# Mutating an antibody Fv against a DUF1883 protein

The target was a DUF1883 domain-containing protein from Actinomycetes.

Target sequence: MEHLYWDLGSFAGGAQFEVCLRGSTARVCLMDVEHYQAYLDGDEYEYHGGFWDVSPVVLEVPYDGYWYLVVDSNVRRISVEVAQIFD

Starting Fv, numbered sequentially along each chain: VH: EVQLVESGGGLVQPGGSLRLSCAASGFRLGNYWMNWVRQAPGKGLEWVGEIRKPNMETTTHYAESVKGRFTISRDDSKNSLYLQMNSLKTEDTAVYYCARDNILKSGHWYEKTITGPWGQGTTVTVSS VL: DIVMTQTPLSLSVTPGQPASISCKSSQSLVDSDGFTFLNWVLQKPGQSPQRLIYEASNRDSGVPDRFSGSGSGTDFTLKISRVEAEDVGVYYCMQSREPITFGQGTKLEIK

All structures and outcomes were computed rather than measured, with each mutation's effect inferred from how a structure predictor rated the interface.

(1) The first mutant combined H:R28Y, H:R52K and L:E98L (H: and L: mark the heavy and light chains, and target residues have no prefix). In the starting design, the first incumbent, H:R28 lay against D41, H:R52 hydrogen-bonded to the N74 backbone, and L:E98 touched R76. Predicted affinity decreased sharply. The antibody could not be placed reliably, so its new contacts were unknown, though removing an acid beside the positive R76 may have contributed.

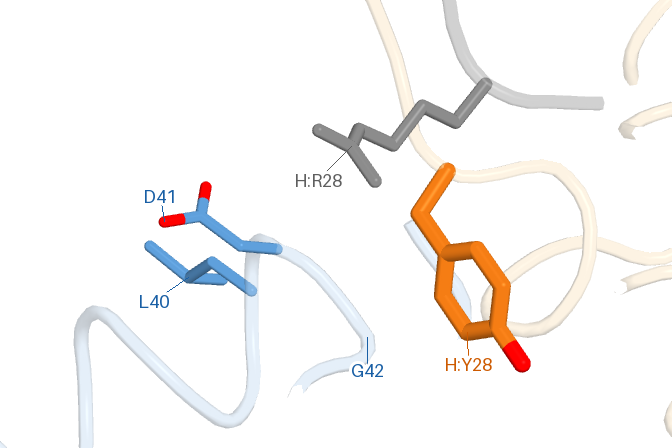
H:R28Y near L40, D41 and G42, with the old side chain in gray, the new one in orange and target residues in blue. In every panel, a dashed line is a polar contact in that particular model; some don't hold up in repeat predictions, and the text doesn't count them.

(2) H:Y32R, H:T113N and L:F37I replaced a tyrosine resting on M1 and E2, a threonine grazing R76 and a phenylalanine against R77. The modelled interface deteriorated badly, leaving no dependable binding geometry. Two aromatic rings went at once, and the loss could not be assigned to any one mutation.

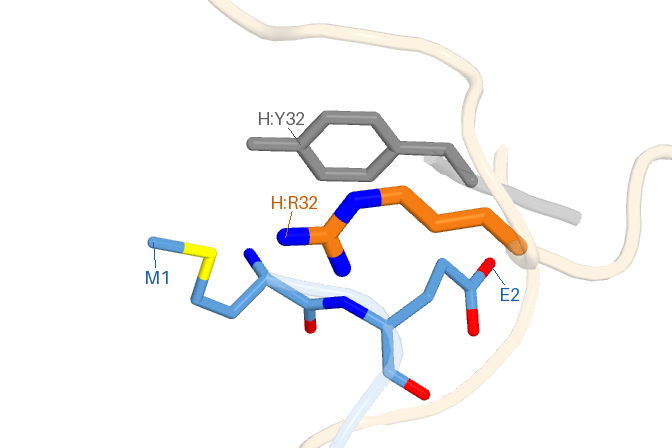
H:Y32R beside M1 and E2, with the mutant laid onto the incumbent's pose.

(3) Next came H:Y32T, H:Y110N and L:F35M. H:Y32 touched M1 and E2, L:F35 touched R77, and H:Y110 lay across L4, W6 and V80 while hydrogen-bonding to I78, backbone to backbone. The mutant was far inferior by the score, and its placement was uncertain. A small, polar asparagine seemed a poor match for that hydrophobic patch, although it was not tested alone.

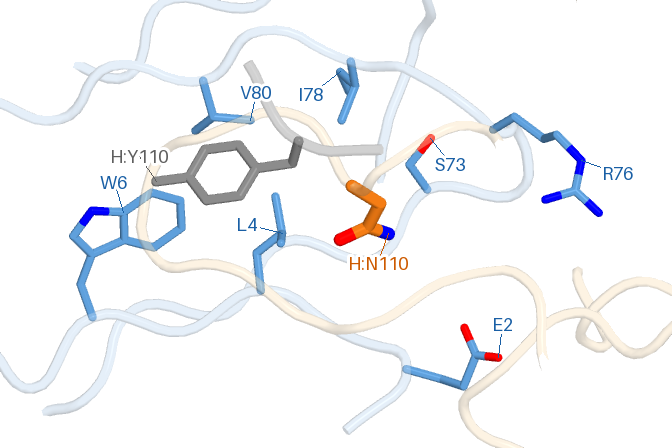
H:Y110N near L4, W6, I78 and V80, overlaid on the incumbent's pose.

(4) L:F37L changed only the CDR-L1 phenylalanine at position 37, which rested against R77. It was predicted to weaken binding greatly, and no trustworthy pose emerged. Leucine is hydrophobic too, so the missing feature was probably the flat aromatic face, which can stack against an arginine and attract its positive charge.

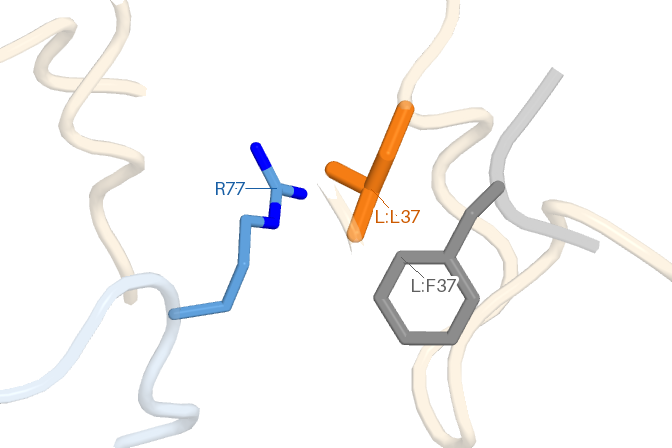
L:F37L beside R77.

(5) H:D101R and L:I100V both altered the surroundings of R76. H:D101 formed a salt bridge with it, despite sitting near the like-charged E2, and L:I100 leaned against it. The pair underperformed severely in silico, with no clear placement. The charge reversal was the likelier cause, since it would turn attraction to R76 into repulsion.

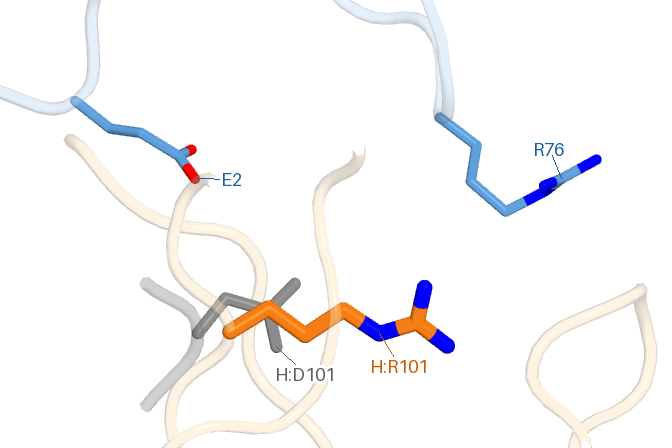
H:D101R with E2 and R76.

(6) H:R28P, H:I103Y and L:F35M changed the arginine beside D41, an isoleucine lying along E2, H3 and L4 at the target's N-terminus, and a ring against R77. Predicted affinity fell steeply, and the model was too uncertain to supply contacts. Crowding by tyrosine, a backbone constrained by proline and the lost ring were all plausible causes.

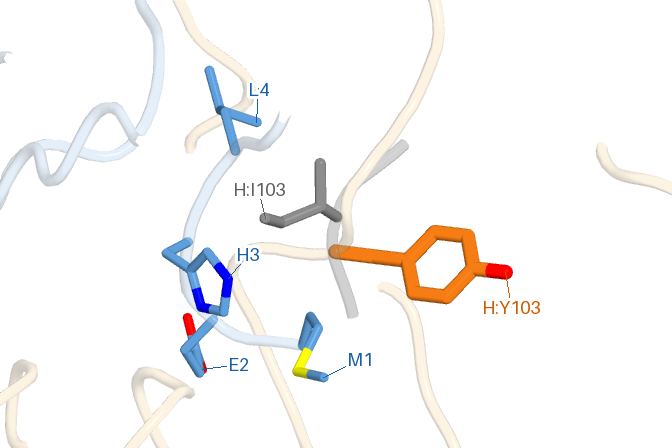
H:I103Y near target residues M1, E2, H3 and L4, overlaid on the incumbent's pose.

(7) This mutant carried H:N31R, H:W109F and H:Y110P. H:N31 shared a backbone hydrogen bond with E2, H:W109 covered R22, R77, I78 and S79, and H:Y110 met the hydrophobic patch and the I78 backbone. The modelled interface deteriorated greatly, and no pose was convincing. Proline lacks an amide hydrogen and may have disrupted pairing with the target's strand, while phenylalanine offered less surface than tryptophan.

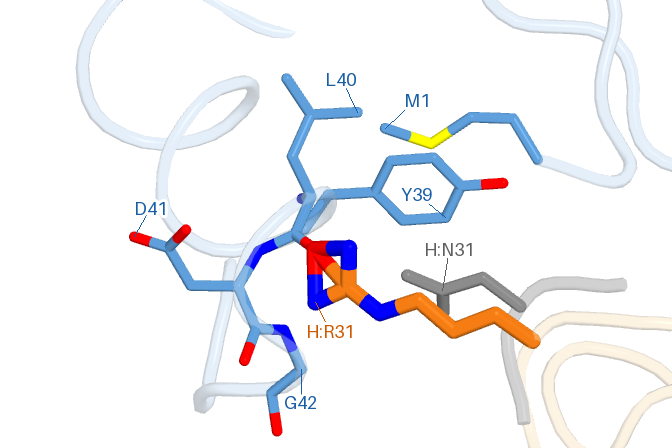
H:N31R with M1, Y39, L40, D41 and G42.

(8) H:W33Q, H:K53Q and L:I100R were made together. H:W33 touched E2, N74, V75 and R76, with its backbone also bonded to E2, while H:K53 touched E2 and L:I100 touched R76. By the score, the result was far inferior, and its contacts could not be read with confidence. Losing the broad indole ring or adding positive charge near R76 could each have been costly.

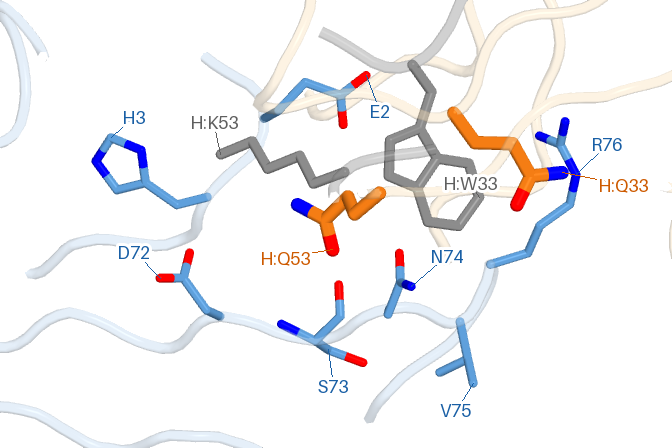
H:K53Q and H:W33Q near E2 and the stretch from D72 to R76, overlaid on the incumbent's pose.

(9) H:R28K, H:R52Q and H:E111L replaced the neighbor of D41, the hydrogen-bond donor to the N74 backbone and a glutamate that only brushed R76. Together they were predicted to weaken binding substantially, and the pose was unresolved. As in mutant 1, both H:R28 and H:R52 had gone, hinting that at least one mattered without proving it.

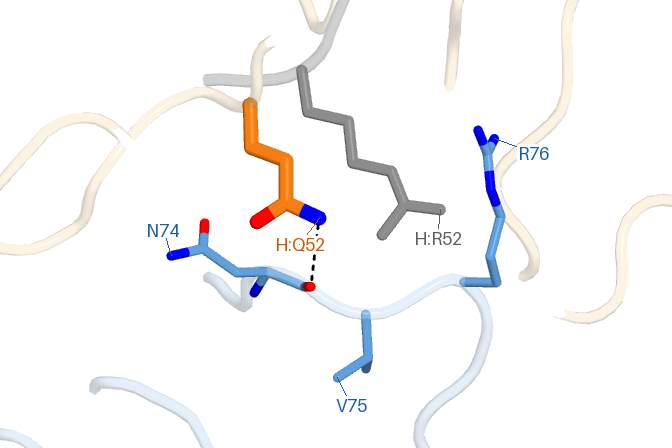
H:R52Q beside N74, V75 and R76.

(10) H:N31Y, H:Y110I and H:E111Y altered the backbone partner of E2, the ring over L4, W6 and V80, and the glutamate at the edge of R76. The mutant underperformed in silico, though less drastically than its predecessors, and the starting design remained the incumbent. With no reliable pose, contacts could not explain the difference.

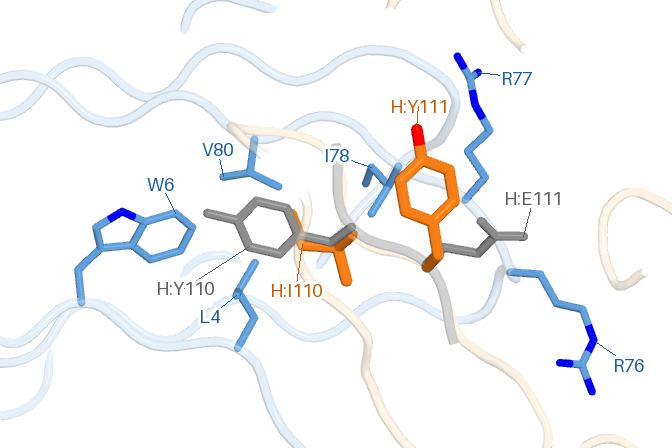
H:Y110I and H:E111Y with L4, W6, R76, R77, I78 and V80.

(11) H:N55F, H:N102D and L:I100Y changed two asparagines without consistent target contacts and the isoleucine against R76. Predicted affinity increased, and this mutant became the incumbent. H:F55 settled against R27, F51, D72 and S73. H:D102 hydrogen-bonded to the M1 backbone and, through its own backbone, to E2, although it brought like charges close. L:Y100 kept the R76 contact and added a hydrogen bond. Each mutation made new interactions that could have helped, so none earned sole credit.

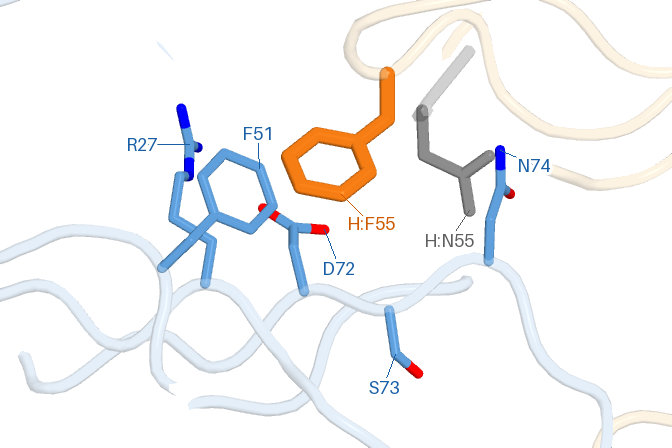
H:N55F among R27, F51, D72, S73 and N74, with the previous binder laid onto the new pose.

(12) H:Y32T was now tried alone, replacing a tyrosine that touched M1 in the incumbent. The modelled interface improved, and the mutation was carried forward. Threonine lay against E2, H:R100 gained a salt bridge to E2, H:I103 paired with the M1 backbone, and H:K53 reached D72. In exchange, H:N31 lost its backbone bond to E2, H:W33 its packing against E2, and H:K53 its hydrogen bond to target H3. The smaller side chain probably let the target's N-terminus settle differently. Mutant 3 had included the same mutation, showing how little a combination reveals about its parts.

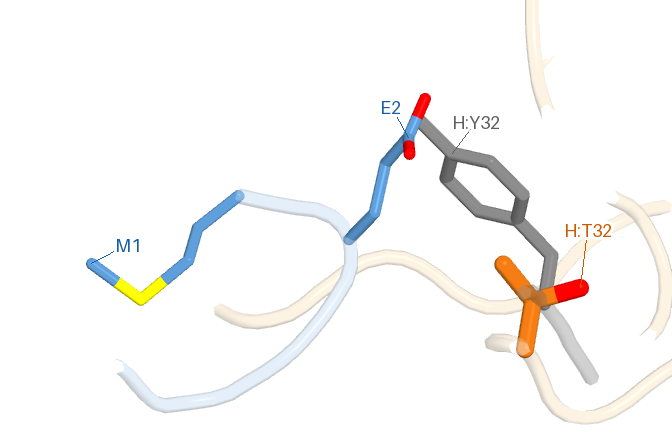
H:Y32T beside M1 and E2.

(13) H:F27S, H:Y110F and L:Y100V followed. H:F27 skimmed E2, H:Y110 touched M1, L4, W6 and V80 and paired with I78, and L:Y100 was hydrogen-bonded to R76. Predicted affinity was essentially unchanged, so the incumbent stayed. H:F110 preserved the tyrosine's contacts, suggesting that the hydroxyl was dispensable. H:S27 gained a hydrogen bond to E2, L:V100 lost steady contact with R76, and interactions shifted around Y39 and D72. These gains and losses may have cancelled.

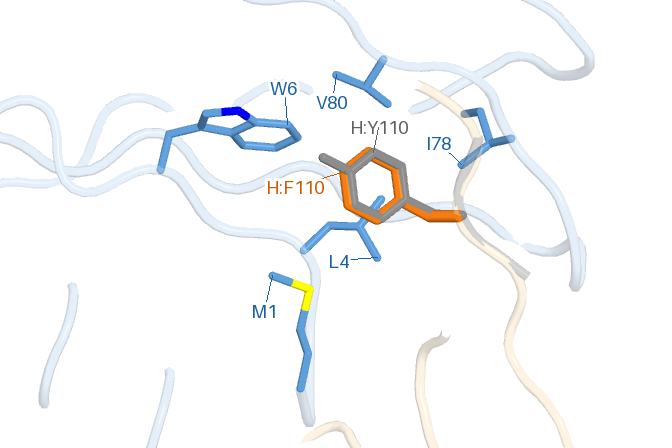
H:Y110F with M1, L4, W6, I78 and V80.

(14) H:W33N exchanged the tryptophan spanning N74, V75 and R76 for asparagine. This single mutant was far inferior by the score and could not be positioned with confidence. Asparagine was probably too small and polar to cover that target loop, a reading consistent with the glutamine in mutant 8.

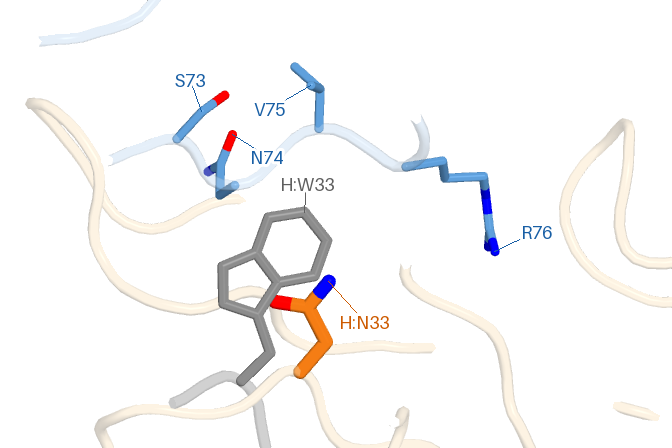
H:W33N beside S73, N74, V75 and R76.

(15) H:E111I and L:E55D changed two glutamates, the first now against R77 and the second without a regular target partner. The mutant performed on a par with the incumbent in silico and was not kept. H:I111 still touched R77, and L:D55 remained uninvolved. Elsewhere, L:F35 slipped off R77, H:R52 gained packing against N74, and H:N31 moved its hydrogen bond from L40 to Y39. A negative charge at H:111 appeared unnecessary.

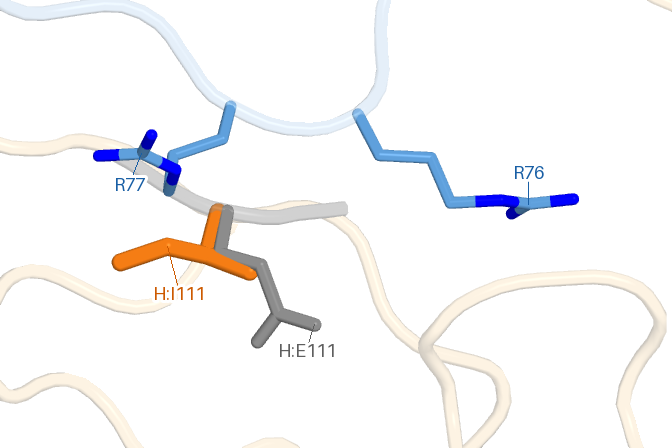
H:E111I near R76 and R77.

(16) L:F35E put an acid in place of a ring that lay against R77. Predicted affinity decreased by a wide margin. The glutamate made no lasting target contact, despite its complementary charge. H:R28, H:N31 and H:K53 also lost contacts with the target's Y39 to D41 helical segment, while new hydrogen bonds formed to N74. The ring may have supported the loop or the overall orientation as well as touching R77, since losing that contact with the ring still present had been tolerated in mutant 15.

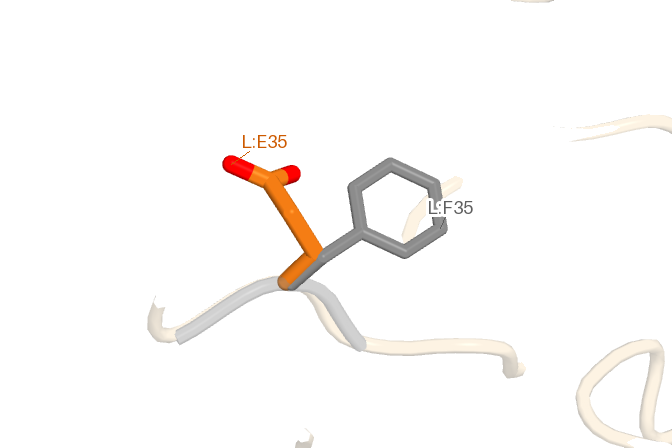
L:F35E, with the previous binder laid onto the new pose and no target residue close enough to draw.

(17) H:G30S and H:M56G replaced a glycine with no stable target contact and a methionine resting on F51. The pair was predicted to strengthen binding and became the incumbent. H:S30 found no steady partner and H:G56 scarcely reached F51, but H:F55 extended its contacts to A26. H:N31 also settled against Y39, transferring its hydrogen bond from the L40 backbone to that of Y39. The benefit was probably indirect, through adjusted loop shapes, and could have come from either mutation.

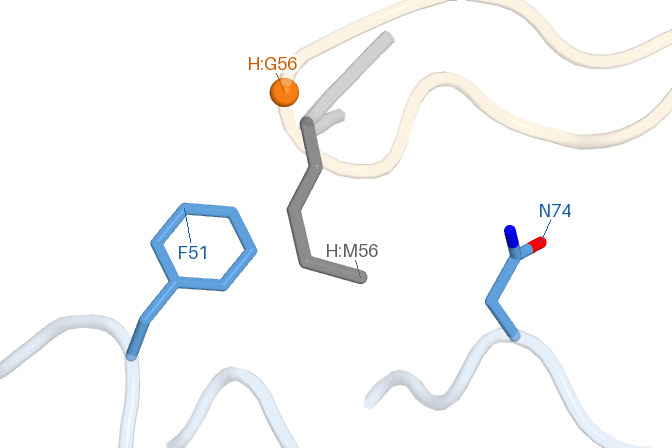
H:M56G near F51 and N74.

(18) H:Y110P, alone this time, replaced the tyrosine that covered L4, W6 and V80 and paired with the I78 backbone. The modelled interface deteriorated severely, with no credible pose remaining. Proline removes both the aromatic ring and the backbone amide hydrogen, so it likely compromised packing and strand pairing together.

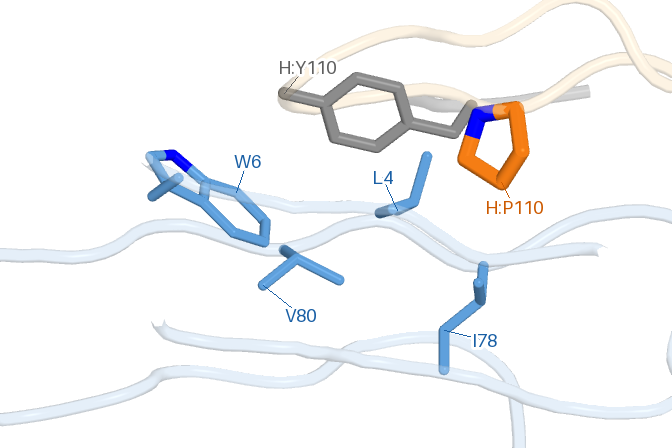
H:Y110P with L4, W6, I78 and V80.

The best design overall was mutant 17, which carried H:G30S, H:Y32T, H:N55F, H:M56G, H:N102D and L:I100Y. It far outperformed the starting design in silico, and its interface was predicted with confidence.

Final sequence: VH: EVQLVESGGGLVQPGGSLRLSCAASGFRLSNTWMNWVRQAPGKGLEWVGEIRKPFGETTTHYAESVKGRFTISRDDSKNSLYLQMNSLKTEDTAVYYCARDDILKSGHWYEKTITGPWGQGTTVTVSS VL: DIVMTQTPLSLSVTPGQPASISCKSSQSLVDSDGFTFLNWVLQKPGQSPQRLIYEASNRDSGVPDRFSGSGSGTDFTLKISRVEAEDVGVYYCMQSREPYTFGQGTKLEIK

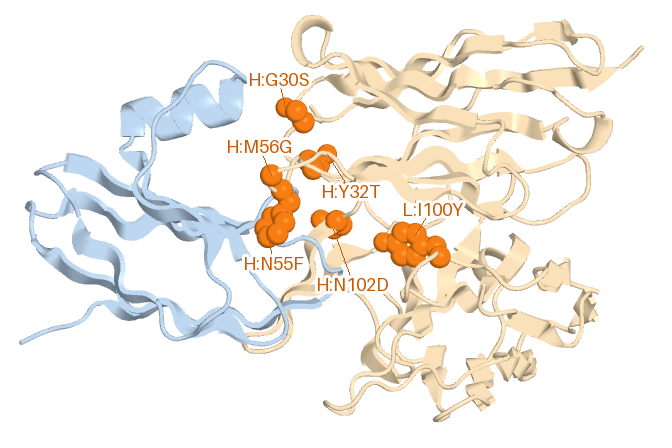
The final complex, with the target in pale blue, the binder in pale orange and side chains that differ from the start as orange spheres.

The predictions favor a binder that surrounds the target's R76 and R77 with acids and aromatic rings. In the final model, R76 formed salt bridges with H:E50, H:D101 and L:E98 and lay against H:W33 and L:Y100, while R77 met L:D31, L:F35 and L:F37. Single mutations gave the clearest support for keeping the rings at H:W33, L:F35 and L:F37. Alongside them, CDR-H3 paired its backbone with V80, I78 and R76 through H:H108, H:Y110 and H:K112, with H:W109 lying along the strand. Either tyrosine or phenylalanine at H:110 appeared to suit the patch of L4, W6 and V80.

Around that core, the predictions favor a compact threonine at H:32 beside E2. They also favor a phenylalanine at H:55 near F51, an aspartate at H:102 near M1, and serine and glycine at H:30 and H:56, though these were tested only in combinations. They argue against proline at H:110, small polar residues at H:33, and trading the CDR-L1 rings for aliphatic or acidic side chains. More tentatively, they also disfavor adding positive charge beside R76.